The target is a pyridoxamine 5'-phosphate oxidase N-terminal domain-containing protein from the TACK group of archaea, possibly just one domain of it. Its site is mostly helical, with a short stretch of strand and loop.

Target sequence: MIEFTRGEEEFLQSIEEARIATSHADIPHVKPVSFIYHDNIIFIATDYQTRTFKNIKINPKASVAIDVYESGKHRAICIQGKVKIIEEGQEFMQMYKMFENKFTWVRNEPWKENEAPFLKIITTNKTSWGLK

The starting design, a 94-residue minibinder: SKEEEIKKLVDEALEKTKEDEKEKDKLAVIKIQNYFIMLQVDLLTLYRKEGGSPKVIKSLENVDKKIREEAEGKKGEEVVKAIKKVFYEALNNN

Predicted structure:
């Protein structure tokens, strides 16, 4: 639905960590997370015991920020989206393989279906700067 | 049949990478690899559910490592060609 530009895709592919914001009862929460961008979708690895996951279960809306600041140069993208929780099945296995391929820490600390979830974020709004 | 489902899954992956194989940059290579890693998972699921050859299943389990090796230093059409060879060899290991 929402499409990313080539410059935005290149930026998202080059970065391993994002900041995800979630909320419940008007209380915001933000934390750093590992993520993958693929085919206009943001995928995030998290754990069941986190405030992030607890918030998403009740309020499946999130905002994600990714940025790099270097020598007065700021490149950033801010994303709002709806969240689907992926815990098992074909979709889980595909996401797991993508993370295993990208991240050494996944290969060193493997997990199985229903041991930790992925968050699939469908972008509803985005803003970027310093990207083409 | 299993053969028809294999063809459908392979054709879907080829269609999804069709535009990316025209590009010569690293982004395109990453996108191509991700689509074919998804194909690996789909084929493993199919073979495990339908009692496929243990040799083919074992070969498919190693496809992601071979994709990474074969994609190294290659771009565009070369990447897709190399990956297709990886899958062909895995699927025909009887």

The binder's second helix runs from the target's polar R6, E9, E10 and Q13, past H38 and M98, to Q90, Q94 and K97. The preceding loop and the third helix add polar contacts. All structures and outcomes here are computed predictions, untested by experiment.

## Mutant 1: A90V

Changing A to V at position 90 is predicted to improve binding. This residue sits in the binder's fourth helix and has no lasting contact with the target in either form, so the contacts don't explain the gain. Valine may pack better within the binder itself. The mutation is carried forward.

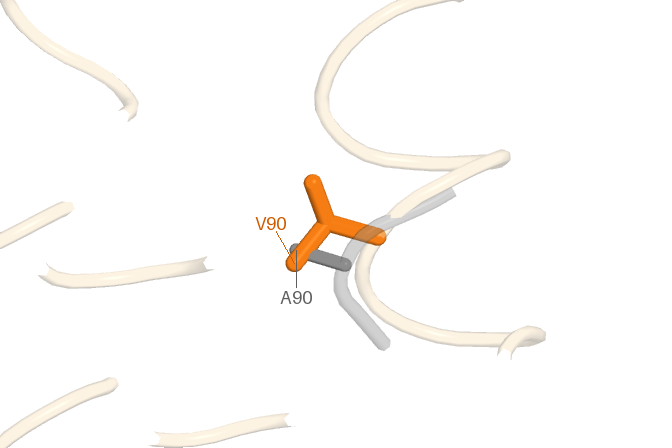
A90V has no target residue near enough to draw; close-ups show old side chains in gray, new ones in orange and target residues in blue. Each close-up shows one of several predicted models, with close polar atoms joined by dashes; the text follows the consensus of the predictions, so the two can differ.

## Mutant 2: A28Y and N34Y

A to Y at position 28, with N to Y at position 34, seems to hurt predicted binding badly. In the second helix, A28 grazes target R6 and N34 rests against target M98. The mutant cannot be placed reliably on the target. Two large rings may crowd the interface, though either could be responsible.

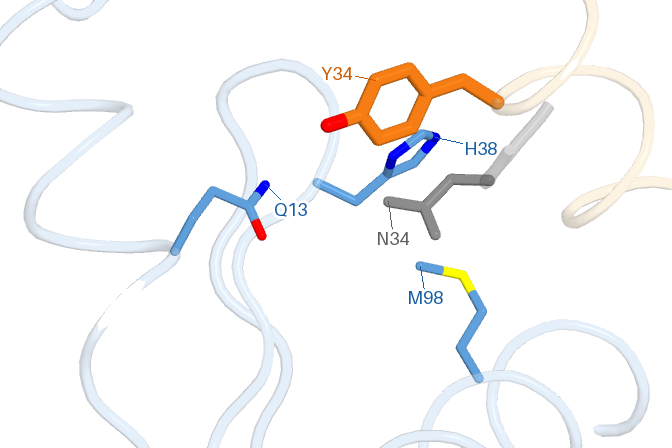
N34Y, laid onto the earlier design's pose, with target Q13, H38 and M98.

## Mutant 3: D42F

Predicted affinity after D to F at position 42 stands far below that of the best design so far. The aspartate, in the second helix, hydrogen bonds to target Q90 and Q94. Phenylalanine only leans on Q90, and binder T45 also loses its hydrogen bond to that glutamine. New contacts elsewhere, including a salt bridge from binder E23 to target R6, apparently cannot compensate.

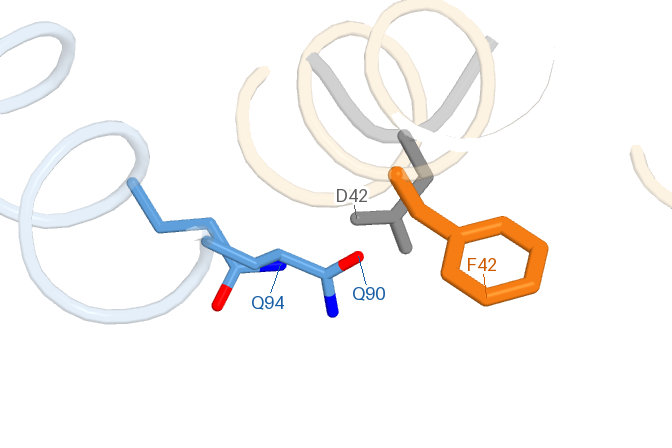
D42F with target Q90 and Q94.

## Mutant 4: L27K

The mutant with L to K at position 27 loses much of its predicted affinity. Leucine, early in the second helix, nestles among target R6, E9, E10 and Q13. Lysine lies against target E10, Q13 and S14 without forming a salt bridge, and binder D25 and T45 lose their bonds to target R6 and Q90, respectively. Despite its charges, this patch seems to prefer a branched hydrophobic group against the carbon stems of its side chains.

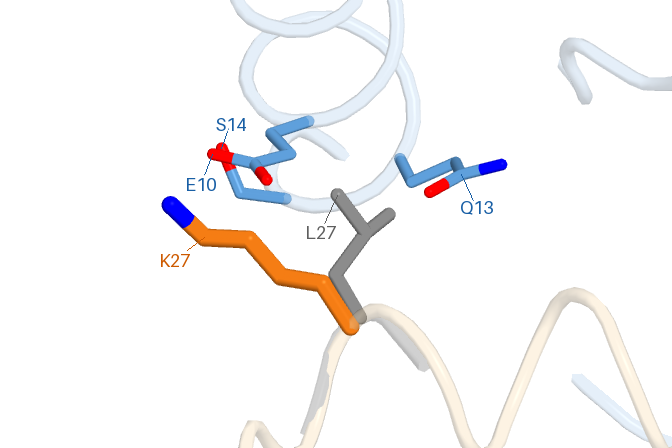
L27K, with the old binder laid onto the new pose, beside target E10, Q13 and S14.

## Mutant 5: D25E and M38F

With D to E at position 25 and M to F at position 38, binding is expected to suffer severely. Binder D25, in the loop, forms a salt bridge with target R6, while M38, in the second helix, fits among target H38, Q94 and M98. No dependable binding arrangement emerges for the mutant. A rigid ring may not fit where methionine bends, or the longer acid may disturb the salt bridge.

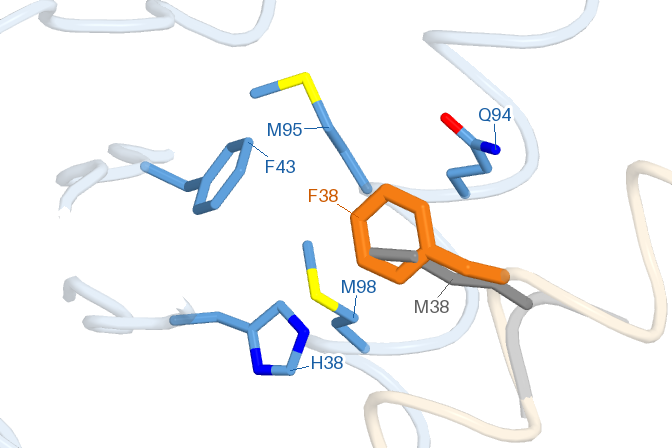
M38F with target H38, F43, Q94, M95 and M98.

## Mutant 6: E23I and T45D

E to I at position 23, with T to D at position 45, appears to weaken predicted binding. In the first helix, isoleucine settles against target R6, which the glutamate only brushes. In the second, threonine both packs against and hydrogen bonds to target Q90, whereas aspartate hardly reaches it. That loss plausibly outweighs the new packing, but the two effects are not separated.

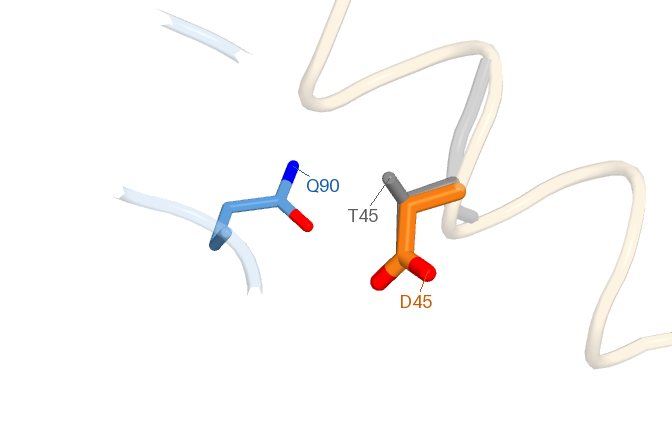
T45D with target Q90.

## Mutant 7: D42P and D64L

After D to P at position 42 and D to L at position 64, computed affinity falls far below that of the best design so far. Proline gives up the hydrogen bonds to target Q90 and Q94 and may distort the second helix. Leucine, in the third helix, removes a salt bridge with target K97. Binder V41 also loses its packing against target K97, and T45 its hold on target Q90.

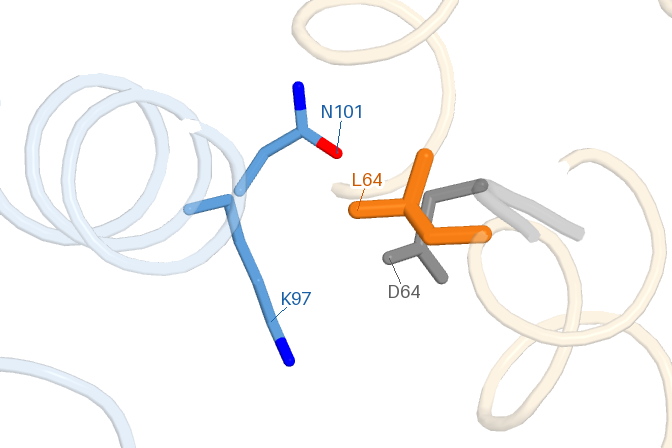
D64L with target K97 and N101.

## Mutant 8: D25E and M38L

The mutant with D to E at position 25 and M to L at position 38 loses predicted affinity heavily. It has no trustworthy placement, so the fate of the contacts with target R6, H38, Q94 and M98 is unclear. Leucine may lack methionine's reach, but D25E is shared with mutant 5 and could account for both results.

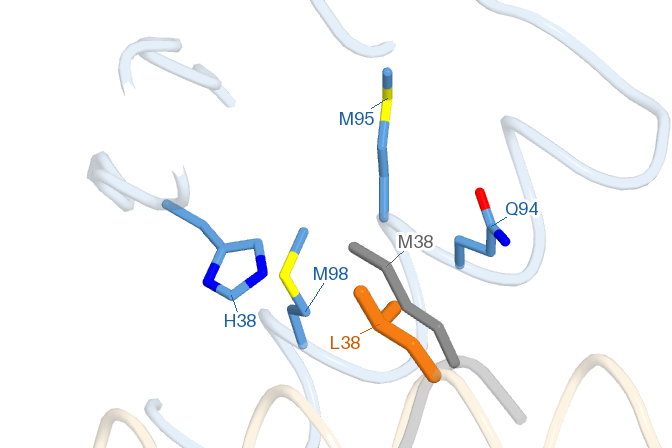
M38L with target H38, Q94, M95 and M98.

## Mutant 9: Q40H

Changing Q to H at position 40 is predicted to compromise binding severely. Either side chain at this second-helix position only skims target K97, and binder I30 and I37 actually gain packing against target Q13 and N101, respectively. The contacts don't account for the drop.

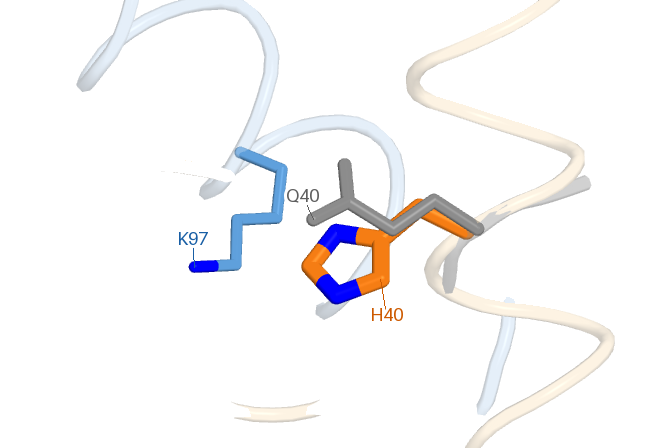
Q40H with target K97.

## Mutant 10: I37E

I to E at position 37 looks very damaging to predicted binding. The isoleucine, in the second helix, lies against target K97. One might expect glutamate to pair with that lysine, yet the mutant finds no convincing position on the target. The likely need here is nonpolar packing along the lysine's carbon chain, where a charge would be costly to bury.

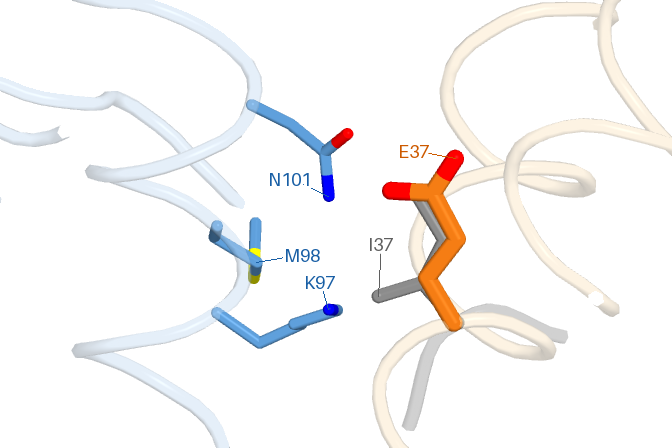
I37E, laid onto the earlier design's pose, with target K97, M98 and N101.

## Mutant 11: Q33R and N62D

With Q to R at position 33 and N to D at position 62, predicted affinity stands above that of the best design so far. Neither original residue keeps steady contact with the target. The arginine, in the second helix, just reaches target N101, while the aspartate, in the third, stays out of the interface.

Binder I30, I37 and Q40 gain packing against target Q13, M98 and K97, respectively, suggesting that the second helix seats more closely. Neither mutation can be credited alone, and both are carried forward alongside A90V.

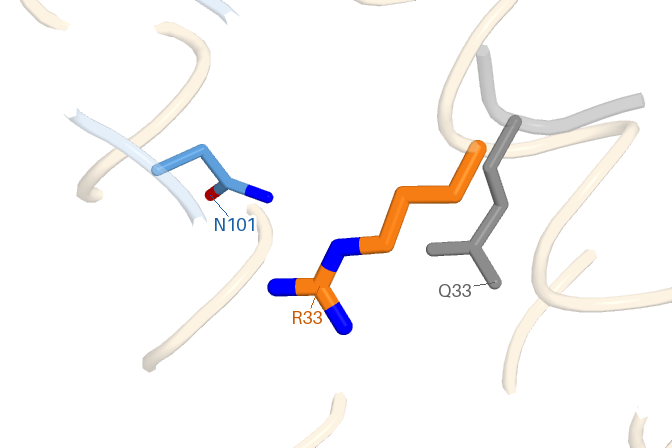
Q33R with target N101.

## Mutant 12: V41L and D42Y

The mutant with V to L at position 41 and D to Y at position 42 suffers a large loss of modelled affinity. Binder V41 sits against target M93, Q94 and K97, beside the hydrogen bonds from D42. The mutant complex is too uncertain to read, but enlarging both neighbours may crowd this turn of helix while removing its carboxylate.

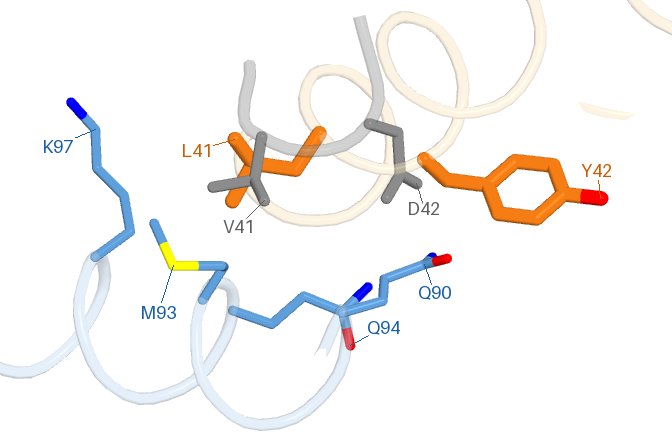
V41L and D42Y with target Q90, M93, Q94 and K97.

## Mutant 13: D42F and L91E

Combining D to F at position 42 with L to E at position 91 is expected to weaken binding greatly. Phenylalanine again trades hydrogen bonds to target Q90 and Q94 for packing against Q90. Binder position 91, in the fourth helix, goes from no steady contact to grazing that same glutamine. Given mutant 3, D42F could be enough to explain the loss.

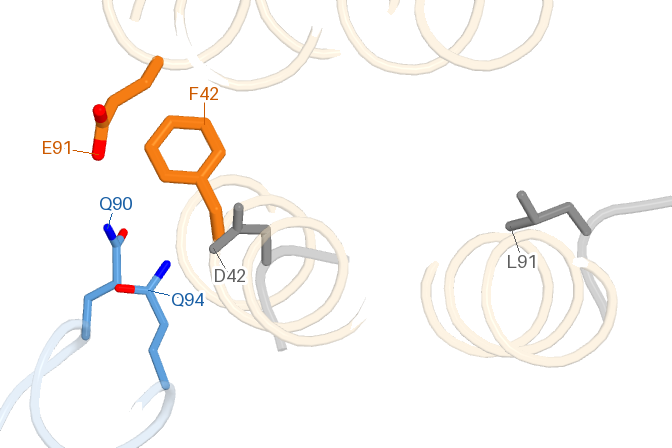
D42F and L91E with target Q90 and Q94.

## Mutant 14: D42F

D to F at position 42, now alone on the design carrying R33 and D62, sharply reduces predicted binding. The aspartate's hydrogen bonds disappear, and binder Y35, I37 and Q40 lose packing against target H38, M98 and K97, respectively. A similar loss in both backgrounds suggests that the target's glutamines want a compact hydrogen-bond acceptor.

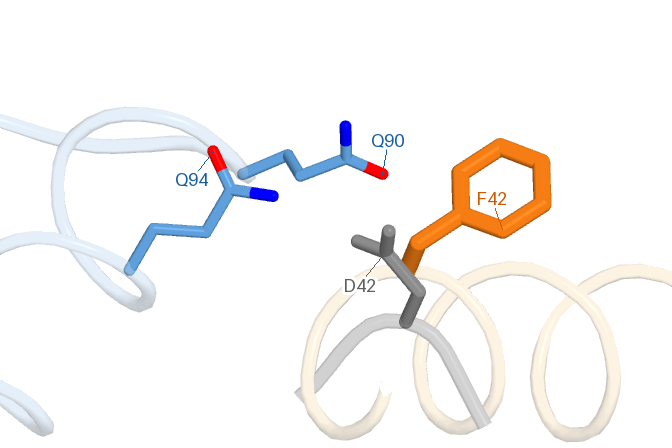
D42F beside target Q90 and Q94.

## Mutant 15: A28D and L91E

After A to D at position 28 and L to E at position 91, computed affinity lies far below that of the best design so far. Where alanine just brushes target R6, aspartate hydrogen bonds to target Q13 but approaches the like-charged E9. Binder D25 loses its salt bridge and L27 its packing with target R6, although polar contacts form elsewhere. Repulsion may shift this end of the helix. Binder E91 has no steady target contact but could affect the fold.

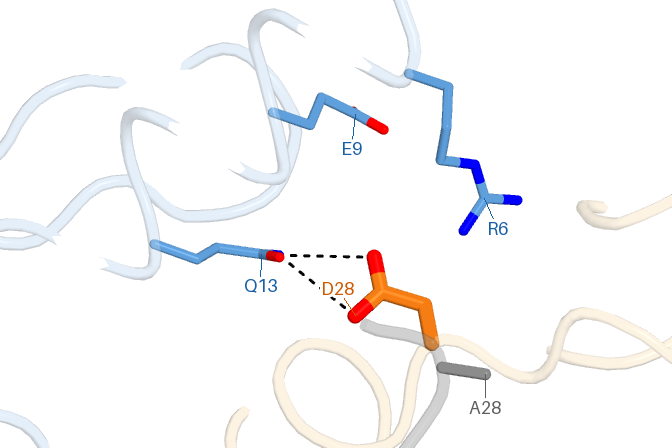
A28D with target R6, E9 and Q13.

## Mutant 16: D25S and K31F

The mutant with D to S at position 25 and K to F at position 31 loses a great deal of predicted affinity. The original residues form salt bridges with target R6 and E9, respectively, and neither replacement is charged. With no reliable placement for the mutant, losing those pairings is a plausible cause, though their shares are unknown.

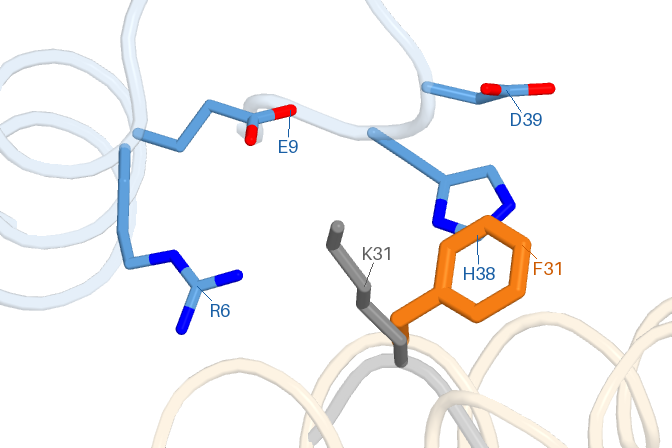
K31F with target R6, E9, H38 and D39.

## What the target wants

The best design overall is mutant 11, which carries A90V, Q33R and N62D and is predicted to bind far better than the start.

Final sequence: SKEEEIKKLVDEALEKTKEDEKEKDKLAVIKIRNYFIMLQVDLLTLYRKEGGSPKVIKSLEDVDKKIREEAEGKKGEEVVKAIKKVFYEVLNNN

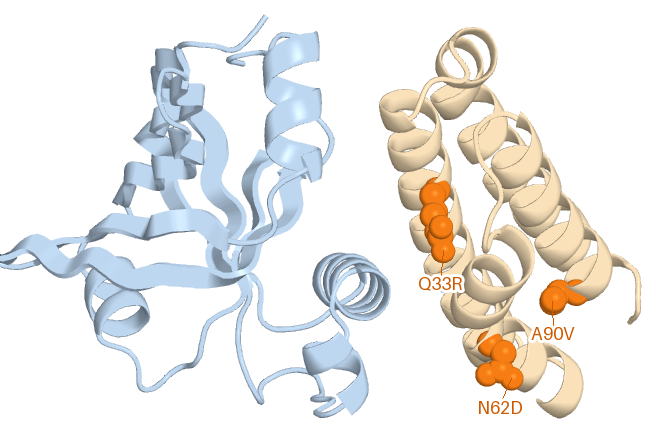
The final complex, with the target pale blue, the binder pale orange and the side chains changed by Q33R, N62D and A90V as orange spheres.

The predictions favor a nonpolar stripe along the binder's second helix: L27 against the target's R6 to Q13 patch, and I37, M38 and V41 against the surface around target Q94, K97 and M98. Polar contacts flank it. Binder D42 and T45 offer small hydrogen-bonding side chains to target Q90, with D42 also reaching Q94, while binder D25, K31 and D64 complement the charges of target R6, E9 and K97.

The evidence is clearest for keeping binder L27 and I37 hydrophobic, D42 a small acceptor and position 40 a glutamine rather than histidine, since each is mutated alone. Paired mutations argue more tentatively against adding aromatic bulk to the contact face, removing salt bridges or placing an acid near target E9. The predicted gains come from mutations at the rim of the interface or outside it, which leave its central contacts in place.